Shaping a minibinder for a Streptomyces oxidase family protein

The target is a pyridoxamine 5'-phosphate oxidase family protein from Streptomyces, or possibly one domain of it.

Target sequence: MLTNDGFRSLDRPECLRLLAEVPVGRVVYTRQALPAVLPVNFALDPDSSVLLRTSAGSDLVRAVDGVVVAFEADAFDARSRSGWSVVVTGQARVVTDPAEHERLLRTGPHSWMPIRDDVFIRIESAMVTGRELVDLRTTAG

Starting binder, 64 residues: NNSDDDAKFEVTLDVVDKDGEERRATFEVDNKKELDFLLSFLIFQAEQEYADVIEKYSIEVKKL

The two are predicted to dock like this:
Amino acid sequence: MLTNDGFRSLDRPECLRLLAEVPVGRVVYTRQALPAVLPVNFALDPDSSVLLRTSAGSDLVRAVDGVVVAFEADAFDARSRSGWSVVVTGQARVVTDPAEHERLLRTGPHSWMPIRDDVFIRIESAMVTGRELVDLRTTAG
Amino acid sequence: NNSDDDAKFEVTLDVVDKDGEERRATFEVDNKKELDFLLSFLIFQAEQEYADVIEKYSIEVKKL
């Protein structure tokens, strides 16, 4: 049960389950030959792909279409020194099918910004890795 | 409130877009940490990611 460093590797089902617990993650991509990180609202589609929602004017829209990106989400509690992180790596595509766009407007991801000029980006969950940090101080009892 | 870390807040974001449309979002968060995160994210989104489509915005916080 206890590990020397408090880290445990998570399998794919655990990772996907944890992603559903938070509404914001970070897409990591390349912009002008440099790494870029952008916080975005997201949700999982039933096929386990990661769906991002952002402004139509975002540089993200043009930078990631057809490109392999990383997506990261986490939850940590500094007081208990516990939490998790999950990274999804896969190809990103801008959603252009009108029927799919209309469905996503209804089902989410829901943007916290109430703007109707949104686009959705789908990231294939081709590789999913995750780690859990457990607080070793509390497991000694 | 016996569970002070569980104090709840209602956050109301009002946005006027550059076409003059008024829109509102309401959030309920369960503690101060979530409030701080939500406020930071909303301001970041309004000032950076959605800047080109927002004319003005306001955020109102109510402790429940």

The target's site includes strand residues Val24 and Leu38 to Asn41, a largely polar stretch from Arg53 to Leu60, and a loop from Ser111 to Asp117. All structures and changes in binding here are computed, not measured. Each mutant is made from and compared with the baseline, the best design so far.

1. Problem: Binder Arg24, on strand 2, grazes target Pro114. Does predicted binding get worse or better with Arg24Met? Solution: Most likely neither. Methionine also only grazes the proline, suggesting that this side chain contributes little.

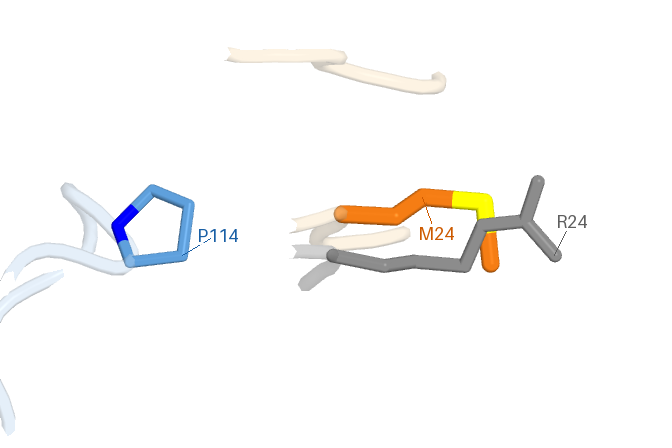
Arg24Met beside target Pro114, with the old side chain gray, the new one orange and the target blue. Dashes in these pictures mark polar contacts in a single prediction; the text counts only contacts that most of the models share.

2. Problem: Glu49, on the binder's helix, touches target Leu38 and hydrogen-bonds to Thr54 and Ser58. Which is predicted to bind more strongly, Glu49Asn or the baseline? Solution: They look equivalent. The shorter amide keeps Leu38 and Thr54 but loses Ser58, perhaps offset by binder Asp52 meeting target Gly57.

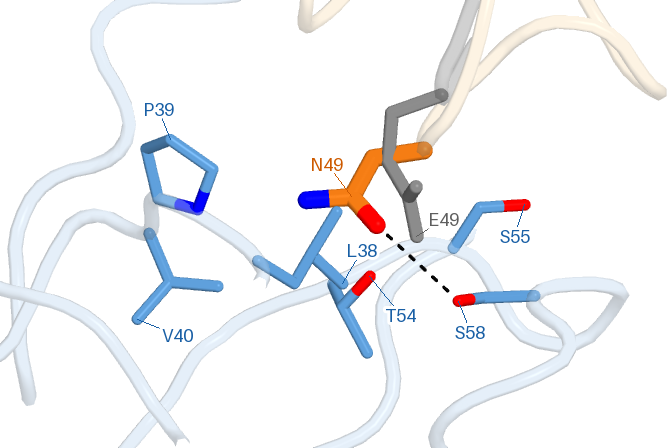
Glu49Asn with target Leu38, Thr54 and Ser58.

3. Problem: Binder helix residue Lys33 hydrogen-bonds to the backbone of target Phe76. Is Lys33Ile expected to hold on as well? Solution: Yes, just as well. Isoleucine makes no lasting contact, so that bond seems dispensable.

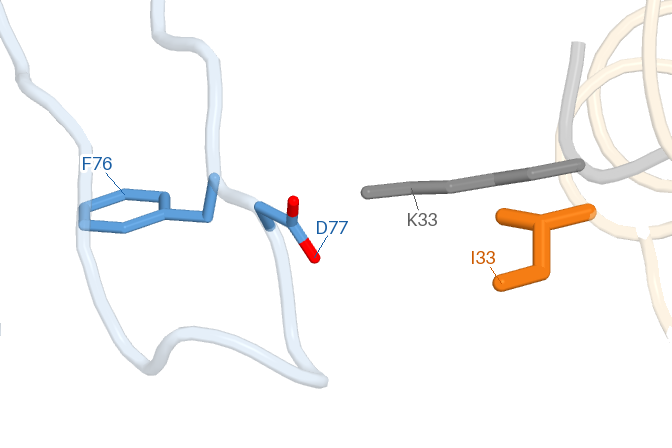
Lys33Ile with target Phe76 and Asp77.

4. Problem: On binder strand 2, Arg23 touches target Pro114 and Arg116, and Ala25 touches Pro114; binder Glu49 bonds to target Thr54 and Ser58. Does Arg23Trp/Ala25Met/Glu49Gln impair predicted binding? Solution: Yes, it does. The mutant cannot be placed reliably on the target, so there are no contacts to explain the loss.

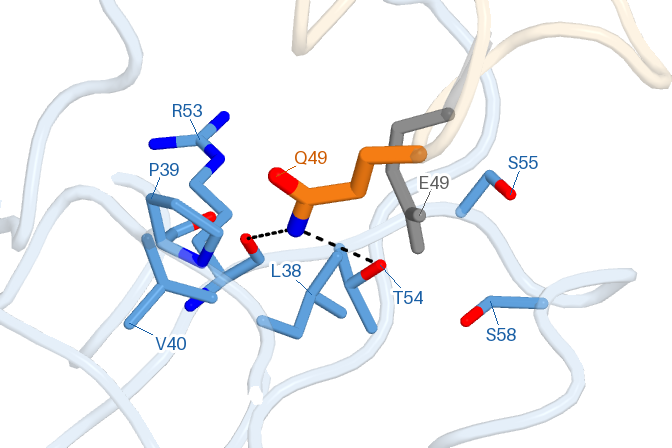
Glu49Gln with target Arg53, Thr54 and Ser58.

5. Problem: Binder Arg23 lies against the target loop, while binder Phe27 (strand 2) and Phe41 (helix) meet target Trp112. Phe41 also covers target Val24 and Pro39 to Asn41. Would Arg23Trp/Phe27Leu/Phe41Leu tighten or loosen the modelled grip? Solution: Loosen it. No dependable binding arrangement emerges. Removing aromatic rings around Trp112 may hurt, but so may Arg23Trp, shared with the previous mutant.

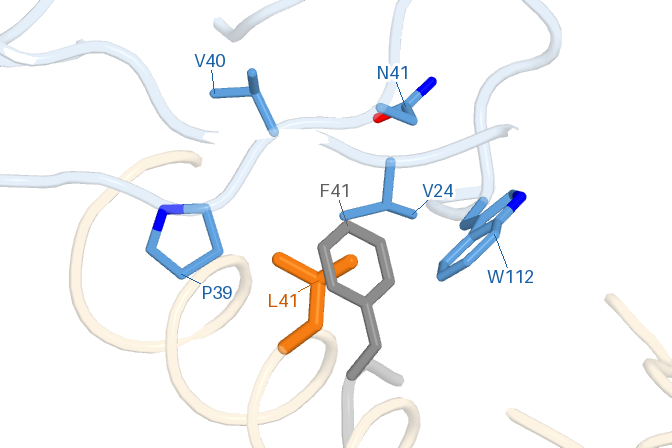
Phe41Leu with target Val24, Pro39 and Trp112.

6. Problem: Binder Glu49 still meets target Leu38, Thr54 and Ser58. True or false: Glu49Gln alone would outperform the baseline in predicted binding. Solution: True, and it becomes the baseline. Glutamine keeps Leu38 and Thr54 and trades Ser58 for a hydrogen bond to the backbone of target Arg53, while binder Tyr50 loses its bond to target Asp118. Glutamine probably suits because it can donate a hydrogen bond, unlike glutamate, and reaches farther than asparagine. This also casts suspicion on the strand mutations in mutant 4.

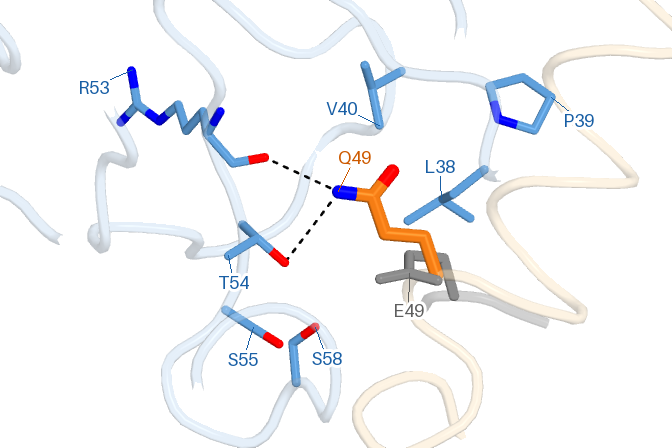
Glu49Gln with target Leu38, Arg53 and Thr54.

7. Problem: Binder Arg23 rests on target Pro114, near the similarly charged target Arg116. Does predicted binding get worse or better with Arg23Leu? Solution: Worse, most likely. Leucine touches both residues, and contacts appear elsewhere, including a hydrogen bond from binder Gln45 to target Asn41. The contacts do not explain the decline.

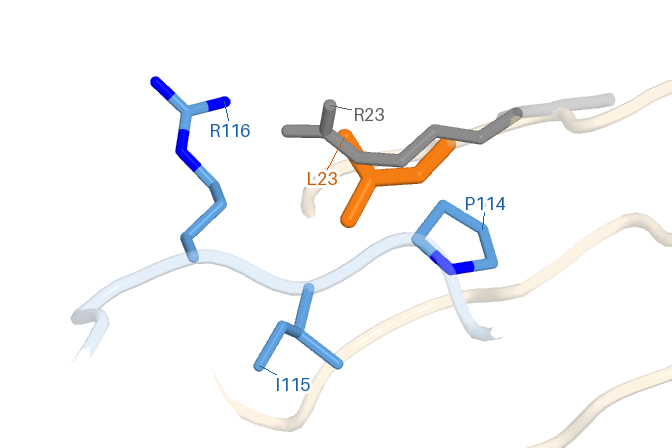
Arg23Leu with target Pro114, Ile115 and Arg116.

8. Problem: Binder Leu13, on strand 1, touches target Met113 and Pro114. How does Leu13Val rank against the baseline in predicted binding? Solution: The mutant appears stronger and is carried forward. Valine keeps both partners; binder Arg23 gains target Ile115 and Arg116, and binder Leu42 regains target Trp112. The smaller side chain may let the loop settle closer, although binder Phe41 loses target Asn41 and binder Gln49 its bond to target Thr54.

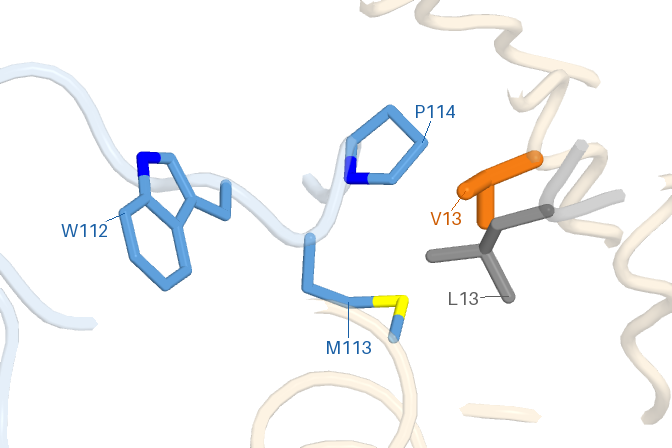
Leu13Val with target Met113 and Pro114.

9. Problem: Binder helix residue Phe44 covers target Leu38 and Pro39, while binder Gln48 (helix) and Glu60 (strand 3) have no regular target partner. Is Phe44His/Gln48Gly/Glu60Thr expected to hold on as well? Solution: Yes, and even better, making it the baseline. His44 keeps Pro39, Gly48 brushes Leu38, and Thr60 stays out of the interface. Binder Phe41 recovers target Asn41 and binder Gln49 bonds to target Arg53 and Thr54, though target Met113 loses some contacts. Less bulk may seat the helix better, but no single mutation can be credited.

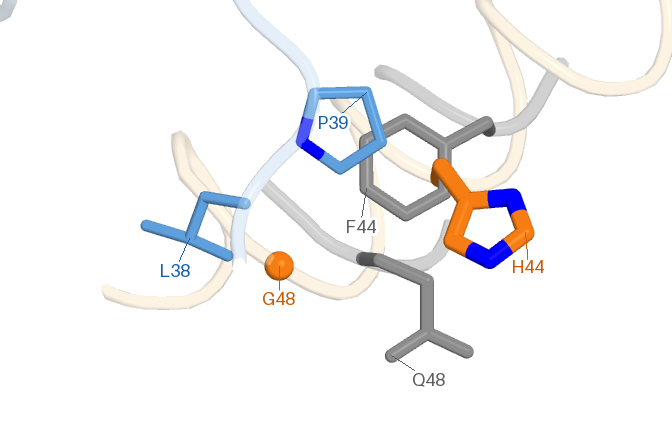
Phe44His/Gln48Gly with target Leu38 and Pro39.

10. Problem: Binder Val15 (strand 1) and Ala25 touch target Pro114. Binder helix residue Tyr50 spans target Thr54, Ser55, Met113 and Ile115 and hydrogen-bonds to Asp117. Does Val15Met/Ala25Tyr/Tyr50Asn impair predicted binding? Solution: Yes, severely. The binder's placement becomes uncertain. Losing the bridging ring or crowding Pro114 could each be responsible.

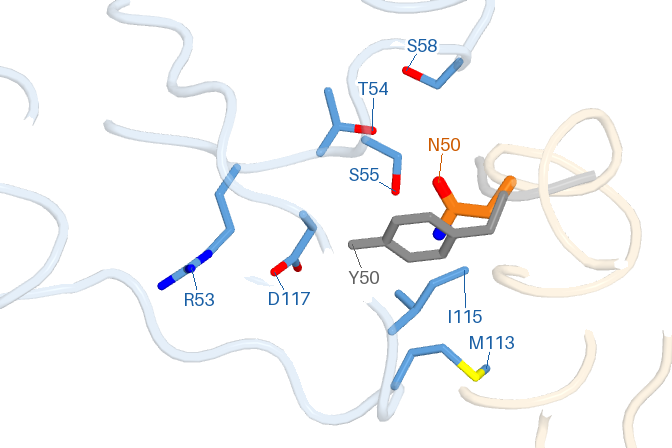
Tyr50Asn laid onto the earlier design's pose, with target Thr54, Met113, Ile115 and Asp117.

11. Problem: Binder Lys33 now lacks a stable contact, binder Phe41 lies between the target's strands and Trp112, and binder Gln49 bonds to target Arg53 and Thr54. Would Lys33Tyr/Phe41Met/Gln49Leu tighten or loosen the modelled grip? Solution: Loosen it greatly. Tyr33 finds no partner, Met41 keeps the ring's neighbours, and Leu49 touches target Val40, Thr54 and Leu60 without hydrogen bonds. Losing the ring and the amide may both matter.

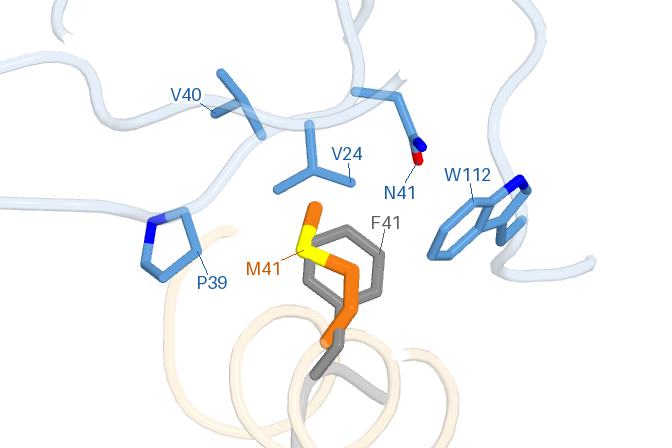
Phe41Met with target Val24, Pro39 and Trp112.

12. Problem: Binder Phe41 contacts target Val24, Pro39, Val40, Asn41 and Trp112. True or false: Phe41Met alone would beat the baseline in predicted binding. Solution: False, it would underperform. Methionine keeps Val24 and Trp112 and reaches target Pro23, but leaves the rest. A broad, rigid ring probably fills this space better than a flexible chain.

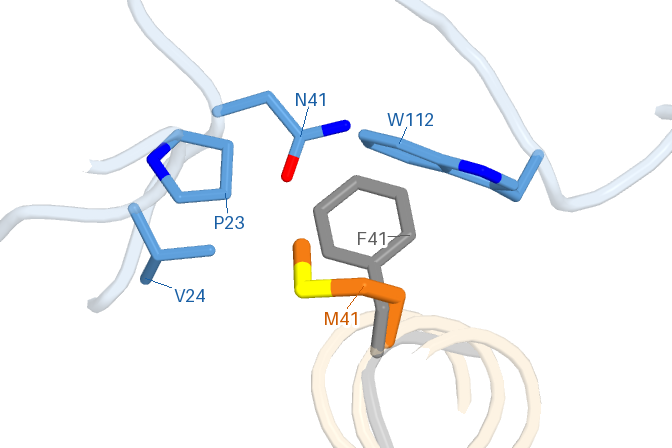
Phe41Met, with the old binder laid onto the new pose, beside target Pro23, Val24 and Trp112.

13. Problem: Binder Arg23 now runs along target Pro114, Ile115 and the positive Arg116. Does predicted binding get worse or better with Arg23Glu? Solution: Worse, most likely. Glutamate touches only Pro114 and forms no salt bridge to Arg116. Taken with the leucine result, this suggests that arginine's reach may outweigh the charge repulsion.

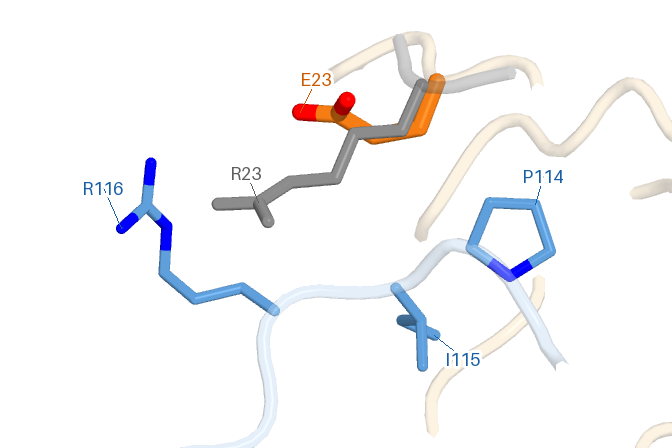
Arg23Glu with target Pro114, Ile115 and Arg116.

14. Problem: Binder helix residue Ala46 just reaches target Met113. Which is predicted to bind more strongly, Ala46Ile or the baseline? Solution: The baseline, by far. Isoleucine presses against Met113, but binder Leu42 loses that residue and binder Gln49 loses its bond to target Arg53. The added bulk may wedge the helix out of position.

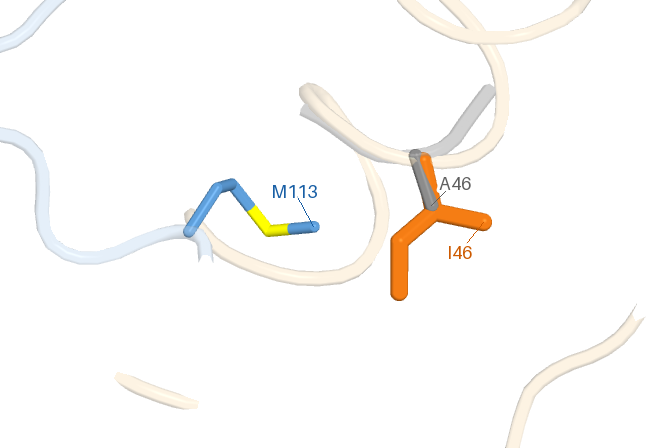
Ala46Ile with target Met113.

15. Problem: Binder Arg23 and Ala25 share target Pro114, and binder helix residue Gln45 touches target Met113. Is Arg23Glu/Ala25Ile/Gln45Asn expected to hold on as well? Solution: No, far less well. Glu23 and Ile25 touch only Pro114, while Asn45 keeps Met113 and bonds to the backbone of target Pro39. Binder Gln49 again loses target Arg53. Arg23Glu hurts alone, and one or both companions probably add to the cost.

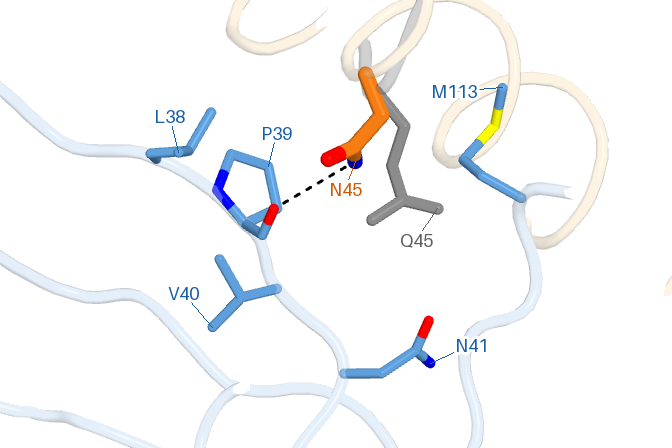
Gln45Asn with target Pro39 and Met113.

16. Problem: The binder's own Leu38, on its helix, leans on target Trp112. Does Leu38Met impair predicted binding? Solution: No, it is left intact, and the baseline stays. Methionine seems to offer Trp112 a comparable hydrophobic surface, although binder His44 loses target Pro39.

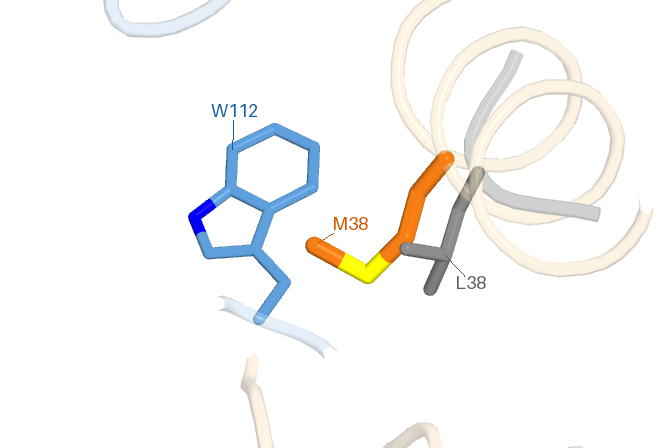
Binder Leu38Met with target Trp112.

17. Problem: Binder helix residue Leu42 meets target Trp112 and Met113. Would Leu42Val tighten or loosen the modelled grip? Solution: Loosen it greatly. Valine keeps both, but binder Phe41, His44 and Gln49 lose target Asn41, Pro39 and Arg53, respectively. Shorter, beta-branched and less suited to helices, valine may shift this whole face.

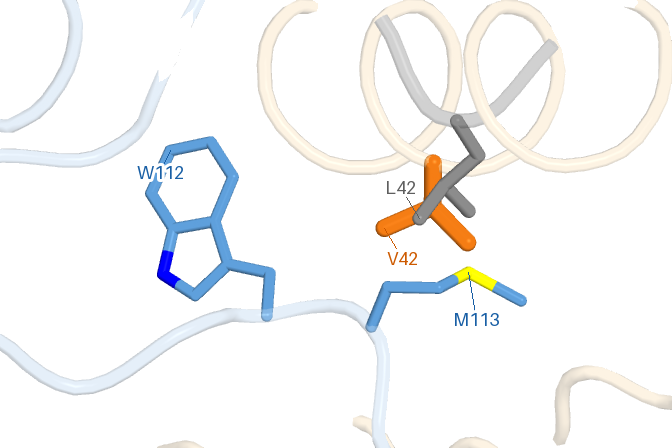
Leu42Val with target Trp112 and Met113.

The best design is mutant 9, which carries Leu13Val/Phe44His/Gln48Gly/Glu49Gln/Glu60Thr. It is predicted to bind far better than the start, with a confidently modelled interface.

Final sequence: NNSDDDAKFEVTVDVVDKDGEERRATFEVDNKKELDFLLSFLIHQAEGQYADVIEKYSITVKKL

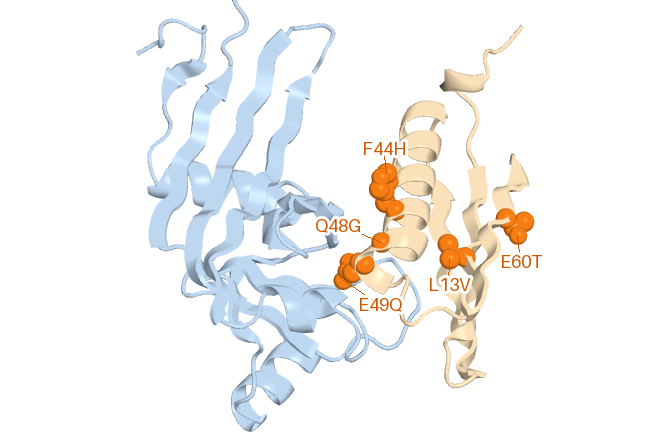
The final complex, with the target pale blue, the binder pale orange and side chains that differ from the start as orange spheres.

What does this target want? The predictions favor a hydrophobic cradle for target Trp112, made of binder Phe27, Phe37, Phe41, Leu42 and either leucine or methionine at 38. Farther along the binder helix, they favor Gln49 for hydrogen bonds to target Arg53 and Thr54. Binder Tyr50 bridges that stretch and the target loop, though it is never mutated alone. Facing target Pro114, they favor binder Val13 and the long Arg23, with Val15 and Ala25 probably best left small. Binder His44, Gly48 and Thr60 are supported only as a group.

On the binder, the predictions argue against removing the ring at 41, shortening Leu42 to valine, enlarging Ala46 to isoleucine, or replacing Arg23 merely because a like charge lies nearby.